Substitutions in a minibinder against a Planctopirus methyltransferase

The target was methylated-DNA--protein-cysteine methyltransferase from Planctopirus.

Target sequence: MVVKTPARKLRTKESQLSLAIFPSGSQDAARSAGIISGEMIPYTITPTELGLLMVAGSSRGLLYVAMSGDAESLAEDFSRRFEKKGLQLGVRLTDSSASKLFHWTQQILEYLAGKLRDWSLPIDMQGTPFQQEVWEALRQIPYGETRTYAQLARNIGKPAAVRAVANACGANPLAIVIPCHRVIGSDGQLTGFRWGIERKAALLQLERVLAD

Starting binder sequence: MIEKIIKIIKKEMEKLNKEMEKIIKKFSKKGGASKEDKEEHNRLQSEFYFLLDILQELKKIKAKQ

Predicted structure:
Amino acid sequence: MVVKTPARKLRTKESQLSLAIFPSGSQDAARSAGIISGEMIPYTITPTELGLLMVAGSSRGLLYVAMSGDAESLAEDFSRRFEKKGLQLGVRLTDSSASKLFHWTQQILEYLAGKLRDWSLPIDMQGTPFQQEVWEALRQIPYGETRTYAQLARNIGKPAAVRAVANACGANPLAIVIPCHRVIGSDGQLTGFRWGIERKAALLQLERVLAD
Amino acid sequence: MIEKIIKIIKKEMEKLNKEMEKIIKKFSKKGGASKEDKEEHNRLQSEFYFLLDILQELKKIKAKQ
Repeated sequence: MVVKTPARKLRTKESQLSLAIFPSGSQDAARSAGIISGEMIPYTITPTELGLLMVAGSSRGLLYVAMSGDAESLAEDFSRRFEKKGLQLGVRLTDSSASKLFHWTQQILEYLAGKLRDWSLPIDMQGTPFQQEVWEALRQIPYGETRTYAQLARNIGKPAAVRAVANACGANPLAIVIPCHRVIGSDGQLTGFRWGIERKAALLQLERVLAD
Repeated sequence: MIEKIIKIIKKEMEKLNKEMEKIIKKFSKKGGASKEDKEEHNRLQSEFYFLLDILQELKKIKAKQ
């Protein structure tokens, strides 16, 4: 929710950060001088029925898929998650990996349009070993099916770790492609979704798990 | 010269990006986008990435020179 007060600063950063297509002069100078280090990650932002969809990734795979009502909140969330790992949100355009990113984005858009159910998108999992174990189990939940958090905990051989499993689901940086929306409470309640309960319900309705 | 073509492509890509940026900012202000705005963004994005593919091929050709 970046609007106005830091707008002069954010307009400078926004023109350099949010939708810039080439590194800005200040970003180029800072990188040449060694002030900014780390890998610049290309991204797309696309308006959808579920808000702005951001997709970010590199030649190694997808790092971030998220939805929000505004682009700045997505950029800030990416930074909070990845900055300490040496990964910075770059520009729309970088090297050859940006073409792959567009194709991956198109597949996610086709899924959201109800035109795609099966896909294989490369993922660069940036998480603890436990988080990656949970996220991999999430990936095995088929389109149109759900699991409870307890079922997921049993699947990974850690039935006593239900709360830790739920926390790992909430830490998922890859909405949709790691389908944490397919995990629900034992009573059938939509207990949480990083991107909002309404979006979780919409995804489950799209997959014909919930009625409108 | 290939460098002149690269500059023209980059200029067109910047125009496309500015048009997409307007739609994204409108979305943020209004809490949504019209069907027309979403379709226009899709067209702009497709054109942008088509030009990106061309740009990358031109850069490969230049690097071999």

All structures and changes in binding were computed from modelled interfaces, not measured.

The first design made K10S, L55V and Q56K in the binder. K10 had rested on target F22, L55 had grazed target L93, and Q56 had hydrogen-bonded to the target's S99 and D95 backbone. For this variant, predicted affinity declined sharply. The binder could not be placed reliably, so the cause was unclear, and the starting binder remained the parent sequence.

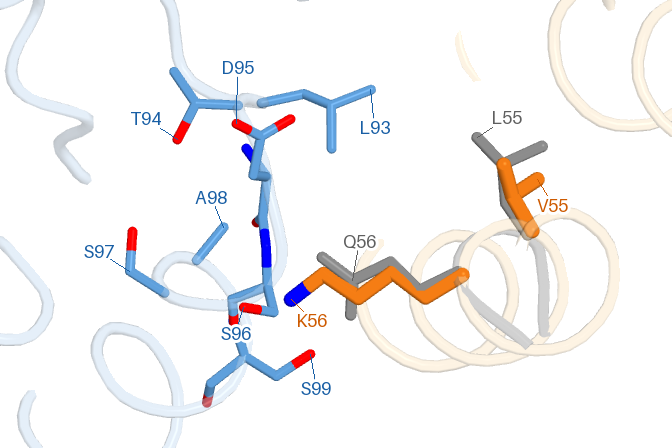
Binder Q56K and L55V overlaid on the parent pose near target L93, D95 and S99, with old side chains gray, new ones orange and target residues blue. Throughout, dashed lines are the polar contacts of just the one model drawn; the text goes by what most predictions agree on, which may be fewer bonds.

Next came K38I and S46V. Binder K38 had lain against target P47 and T48 and formed a salt bridge with E49, while S46 had brushed target F102. According to the prediction, the pair made the binder better at holding the target, and this became the parent sequence. I38 covered target P47, T48 and E49, whereas V46 stayed marginal. A branched hydrocarbon may have suited this strand end better than a flexible charge, although neither substitution was tried alone.

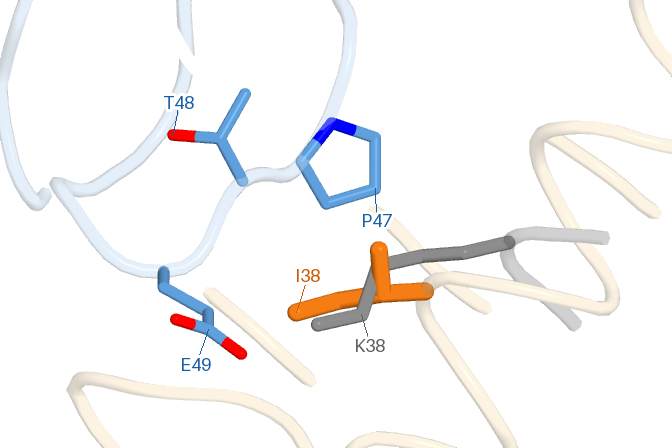
Binder K38I beside target P47, T48 and E49.

I38N, F48L and Q56E replaced that isoleucine, a phenylalanine by then without a steady partner, and the glutamine bonded to target D95 and S99. Here, modelled binding got much worse. L48 reached target L93, but N38 only skimmed target P47, and E56 met target S96 without either hydrogen bond. Lost packing probably hurt, as may have glutamate's inability to donate a bond to a backbone carbonyl.

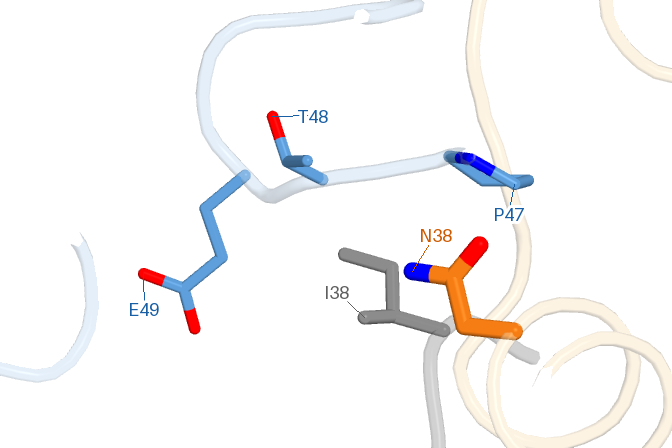
Binder I38N beside target P47, T48 and E49.

K30R and Q45H changed a lysine with no regular target contact and a glutamine that hydrogen-bonded to target T46 while leaning on F102. Predicted affinity afterwards stood below that of the parent sequence. R30 remained unengaged, and H45 touched target F102 and T105 but lacked the bond to T46. The rigid ring presumably could not position a bonding group as the amide had.

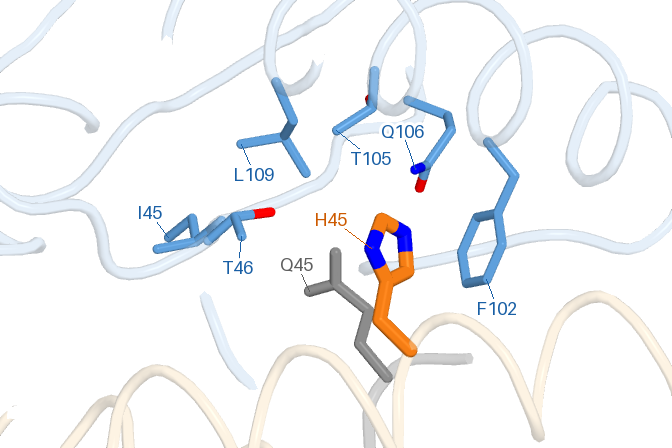
Binder Q45H among target T46, F102 and T105.

I24Y and F27W altered the binder's first helix, where I24 had sat on target I45 and L52, and F27 on target P47, G51, L52 and G69. The resulting complex was predicted to be far looser than with the parent sequence. No dependable arrangement emerged, but the larger rings may have overfilled a surface that was already well covered.

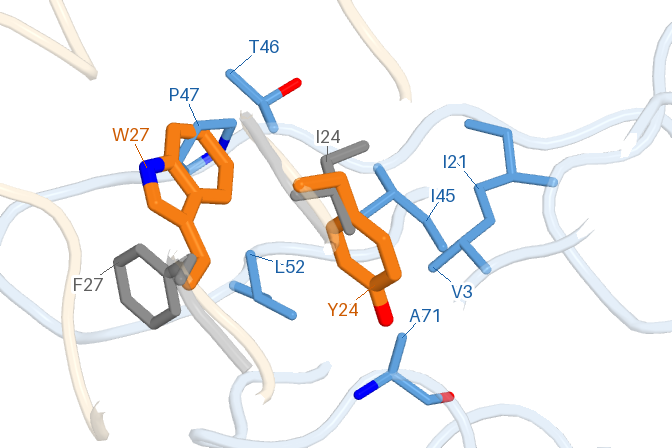
Binder F27W and I24Y overlaid on the parent pose near target I45, P47 and L52.

The following design combined N42Q, Y49F and K59L. Binder N42 had grazed target T46 and L109, Y49 had rested on target F102, and K59 had lacked a steady partner. For this variant, computed affinity improved, and it became the parent sequence. The binder shifted, with F49 against target T44, A98 and F102, Q42 free, and L59 just reaching target L93 and T94. Binder K10 and L55 gained target L93 and E21 gained target S18, while L52 left target A98 and Q56 lost its bond to target S99. Dropping the hydroxyl plausibly let the ring settle into a largely nonpolar patch, but the credit belonged to the set.

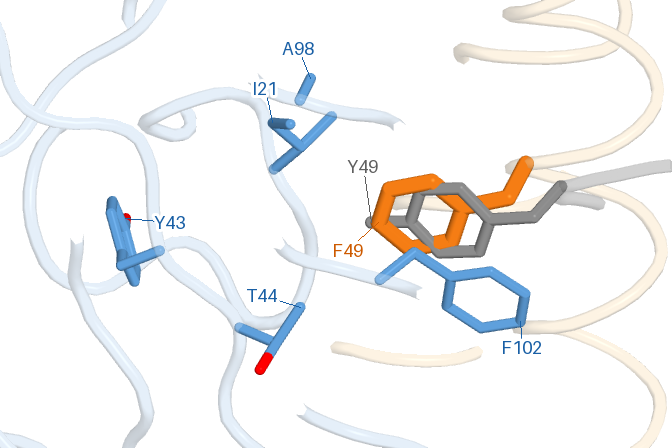
Binder Y49F among target T44, A98 and F102.

K10F, E14S and I38G came next. Binder K10 now lay on target L93, E14 had no lasting contact, and I38 still covered target P47 through E49. The prediction left this binder much worse at holding the target. In a shifted pose, F10 met target I21, P23 and L93, while S14 and G38 held nothing. Glycine was a likely culprit, since it removes the side chain and tends to destabilize helices.

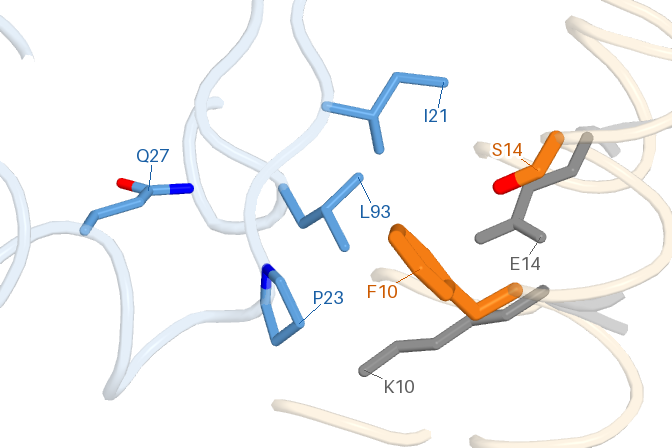
Binder K10F and E14S with target I21, P23 and L93.

E21Q and L52W replaced residues resting on target S18 and L93, respectively. With this pair, expected binding stayed about where it was, and neither was kept. Q21 moved to target L17, and W52 spread over target V91, L93 and A98. That wider coverage may have been offset by binder L55 leaving L93 and Q56 losing its bond to target D95.

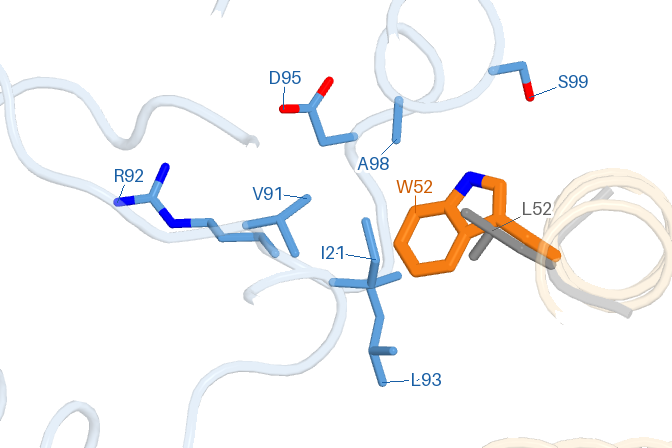
Binder L52W near target V91, L93 and A98.

E21Q was then paired with N17D, at an asparagine that had only skirted the target loop from S18 to A20. Predicted affinity stood roughly level with that of the parent sequence, which was retained. D17 grazed target S18, and Q21 hydrogen-bonded to the backbone of target L17. A new bond here may have done little more than replace one to water.

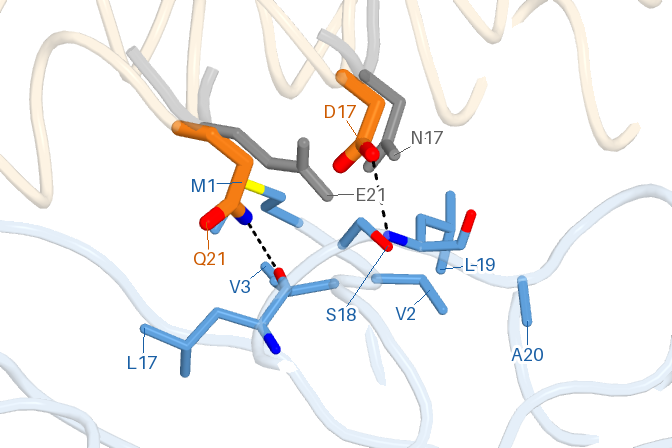
Binder N17D and E21Q along target L17, S18, L19 and A20.

K10I and L52W both changed residues lying against target L93. The modelled complex was about as tight as before, and the parent sequence stayed. I10 kept that contact, and W52 again added target V91 and A98 as binder Q56 lost its bond to target D95. Extra hydrophobic bulk around L93 seemed tolerated without being rewarded.

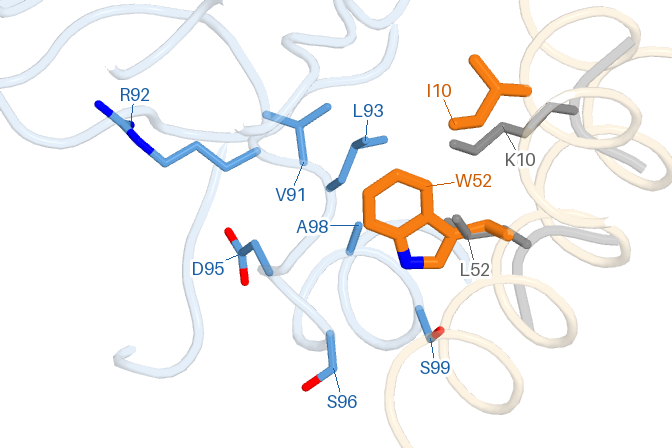
Binder L52W and K10I around target V91, L93 and A98.

K10F and L52R revisited those positions together with H41N, whose histidine had rested on target P47. For this variant, predicted affinity fell steeply, and the binder's placement became uncertain. A charge beside target L93 or lost cover on P47 could have been responsible, but no contacts were available to decide.

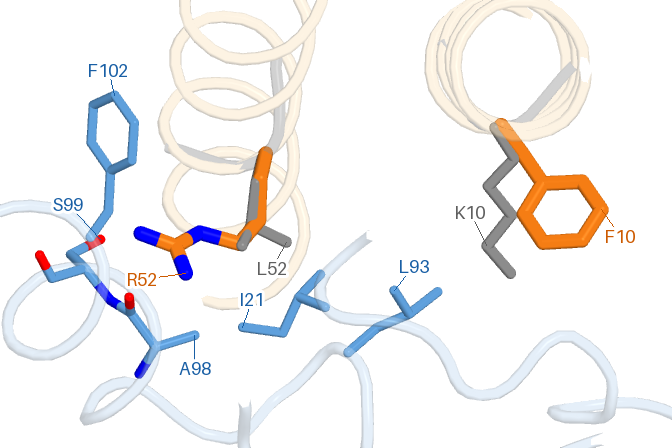
Binder L52R and K10F overlaid on the parent pose near target I21, L93 and A98.

I24F and S28Q changed the isoleucine seated on target I45, P47 and L52 and a serine at the fringe of target L52 and G69 through A71. According to the prediction, the binder became far worse at holding the target. F24 touched target S18, I45 and L52 but not P47, and Q28 stayed peripheral. Binder Q42 gained contacts, while K10, E21 and Q45 lost packing on target L93, S18 and F102. The ring may have disturbed the seating of both helices.

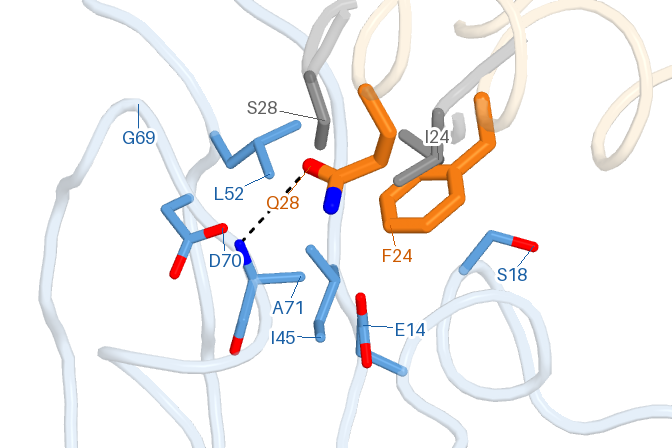
Binder I24F and S28Q near target S18, I45, L52 and D70.

Another design carried M13W, E21L and F48Y. Binder M13 had brushed target L93, while E21 and F48 had lain on target S18 and I21. Computed binding stayed essentially where it was, so these were not carried forward. W13 reached target L17 and L93, and L21 lay along target L19 through I21. These gains were perhaps cancelled as Y48 left I21 and binder D53 lost its hydrogen bond to target S99.

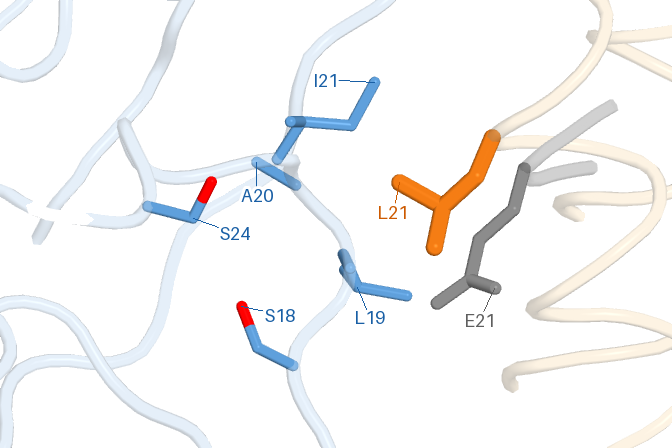
Binder E21L along target S18, L19, A20 and I21.

N17W and M20F put aromatic rings at positions that had made only glancing contact around target L19. Predicted affinity stood far below that of the parent sequence. W17 met target L19, I21 and Y43, but F20 found no partner, and binder E21 and F48 lost target S18 and I21. The tryptophan may have gained its place by displacing neighbours.

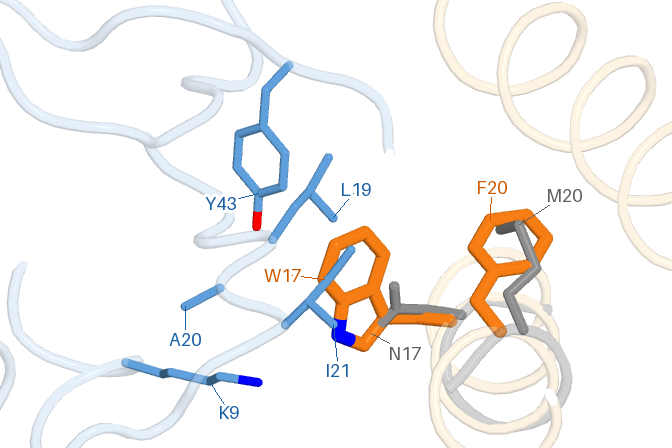
Binder N17W and M20F near target L19, I21 and Y43, with the old binder overlaid on the new pose.

K22L, S28K and Q45D changed an unengaged lysine, the serine bordering target D70, and the glutamine spanning target T46 and F102. The complex was expected to be much looser than with the parent sequence, and no trustworthy pose was found. Aspartate may have been too short to span those residues, though the other substitutions could also have contributed.

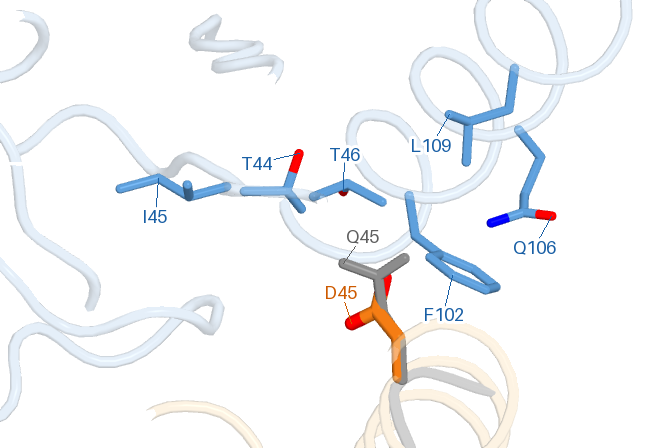
Binder Q45D overlaid on the parent pose near target T46 and F102.

M20F and I24V replaced the methionine grazing target L19 and the isoleucine on target I45, P47 and L52. For this variant, modelled affinity dropped greatly, with no well-defined docking. Valine may have underfilled the site, but M20F had also featured in an earlier large loss.

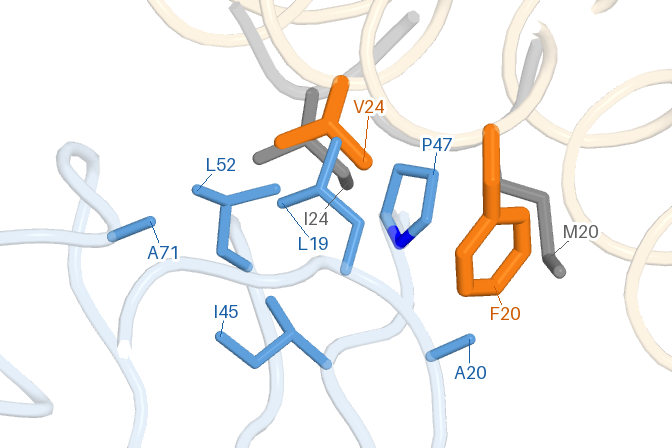
Binder I24V and M20F overlaid on the parent pose near target L19, I45, P47 and L52.

I38S and F49I altered the residues covering target P47 through E49 and target T44, A98 and F102. The prediction made this binder far worse at holding the target and left its position unresolved. Both smaller side chains probably gave up useful nonpolar packing.

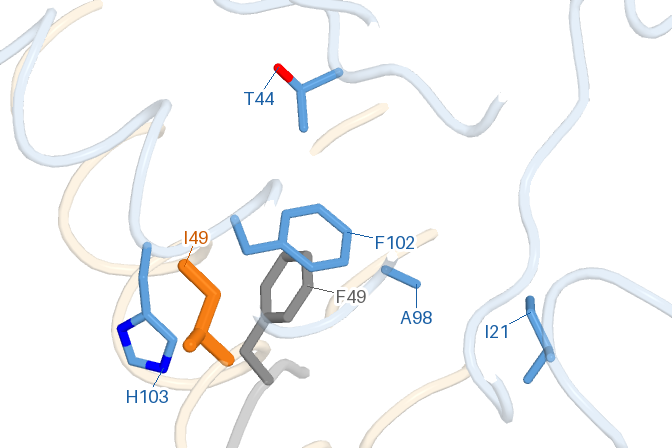
Binder F49I overlaid on the parent pose near target T44, A98 and F102.

The best design overall was the sixth, carrying K38I, N42Q, S46V, Y49F and K59L. Its interface was confidently modelled, and it was predicted to bind far better than the starting binder.

Final binder sequence: MIEKIIKIIKKEMEKLNKEMEKIIKKFSKKGGASKEDIEEHQRLQVEFFFLLDILQELLKIKAKQ

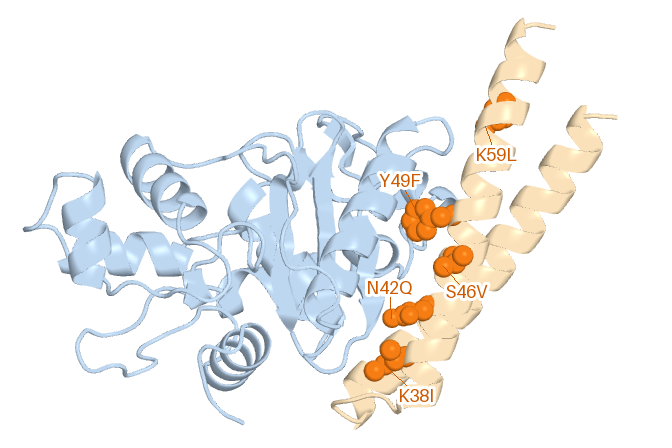
The final complex, with the target pale blue, the binder pale orange and the substituted side chains as orange spheres.

The predictions favored close nonpolar packing around target P47, supplied by binder I24, F27 and I38 alongside H41. On the target helix bearing A98, S99 and F102, they favored phenylalanine at binder position 49 with V46 nearby, and a glutamine at 45 linking target F102 to T46. Binder L52 and L55 covered target L93, while D53 and Q56 supplied hydrogen bonds to target S99 and the neighbouring backbone.

Because substitutions always came in groups, the lessons for single positions remained inferences. The predictions disfavored designs with a larger or smaller residue at binder position 24, glycine or a small polar residue at 38, phenylalanine at 20, histidine or aspartate at 45, or a charge at 52 or 56. Positions 13 and 21 accepted change and 52 accepted tryptophan, but without a net gain, so preserving the fit around target P47 and F102 appeared to matter more than enlarging the interface.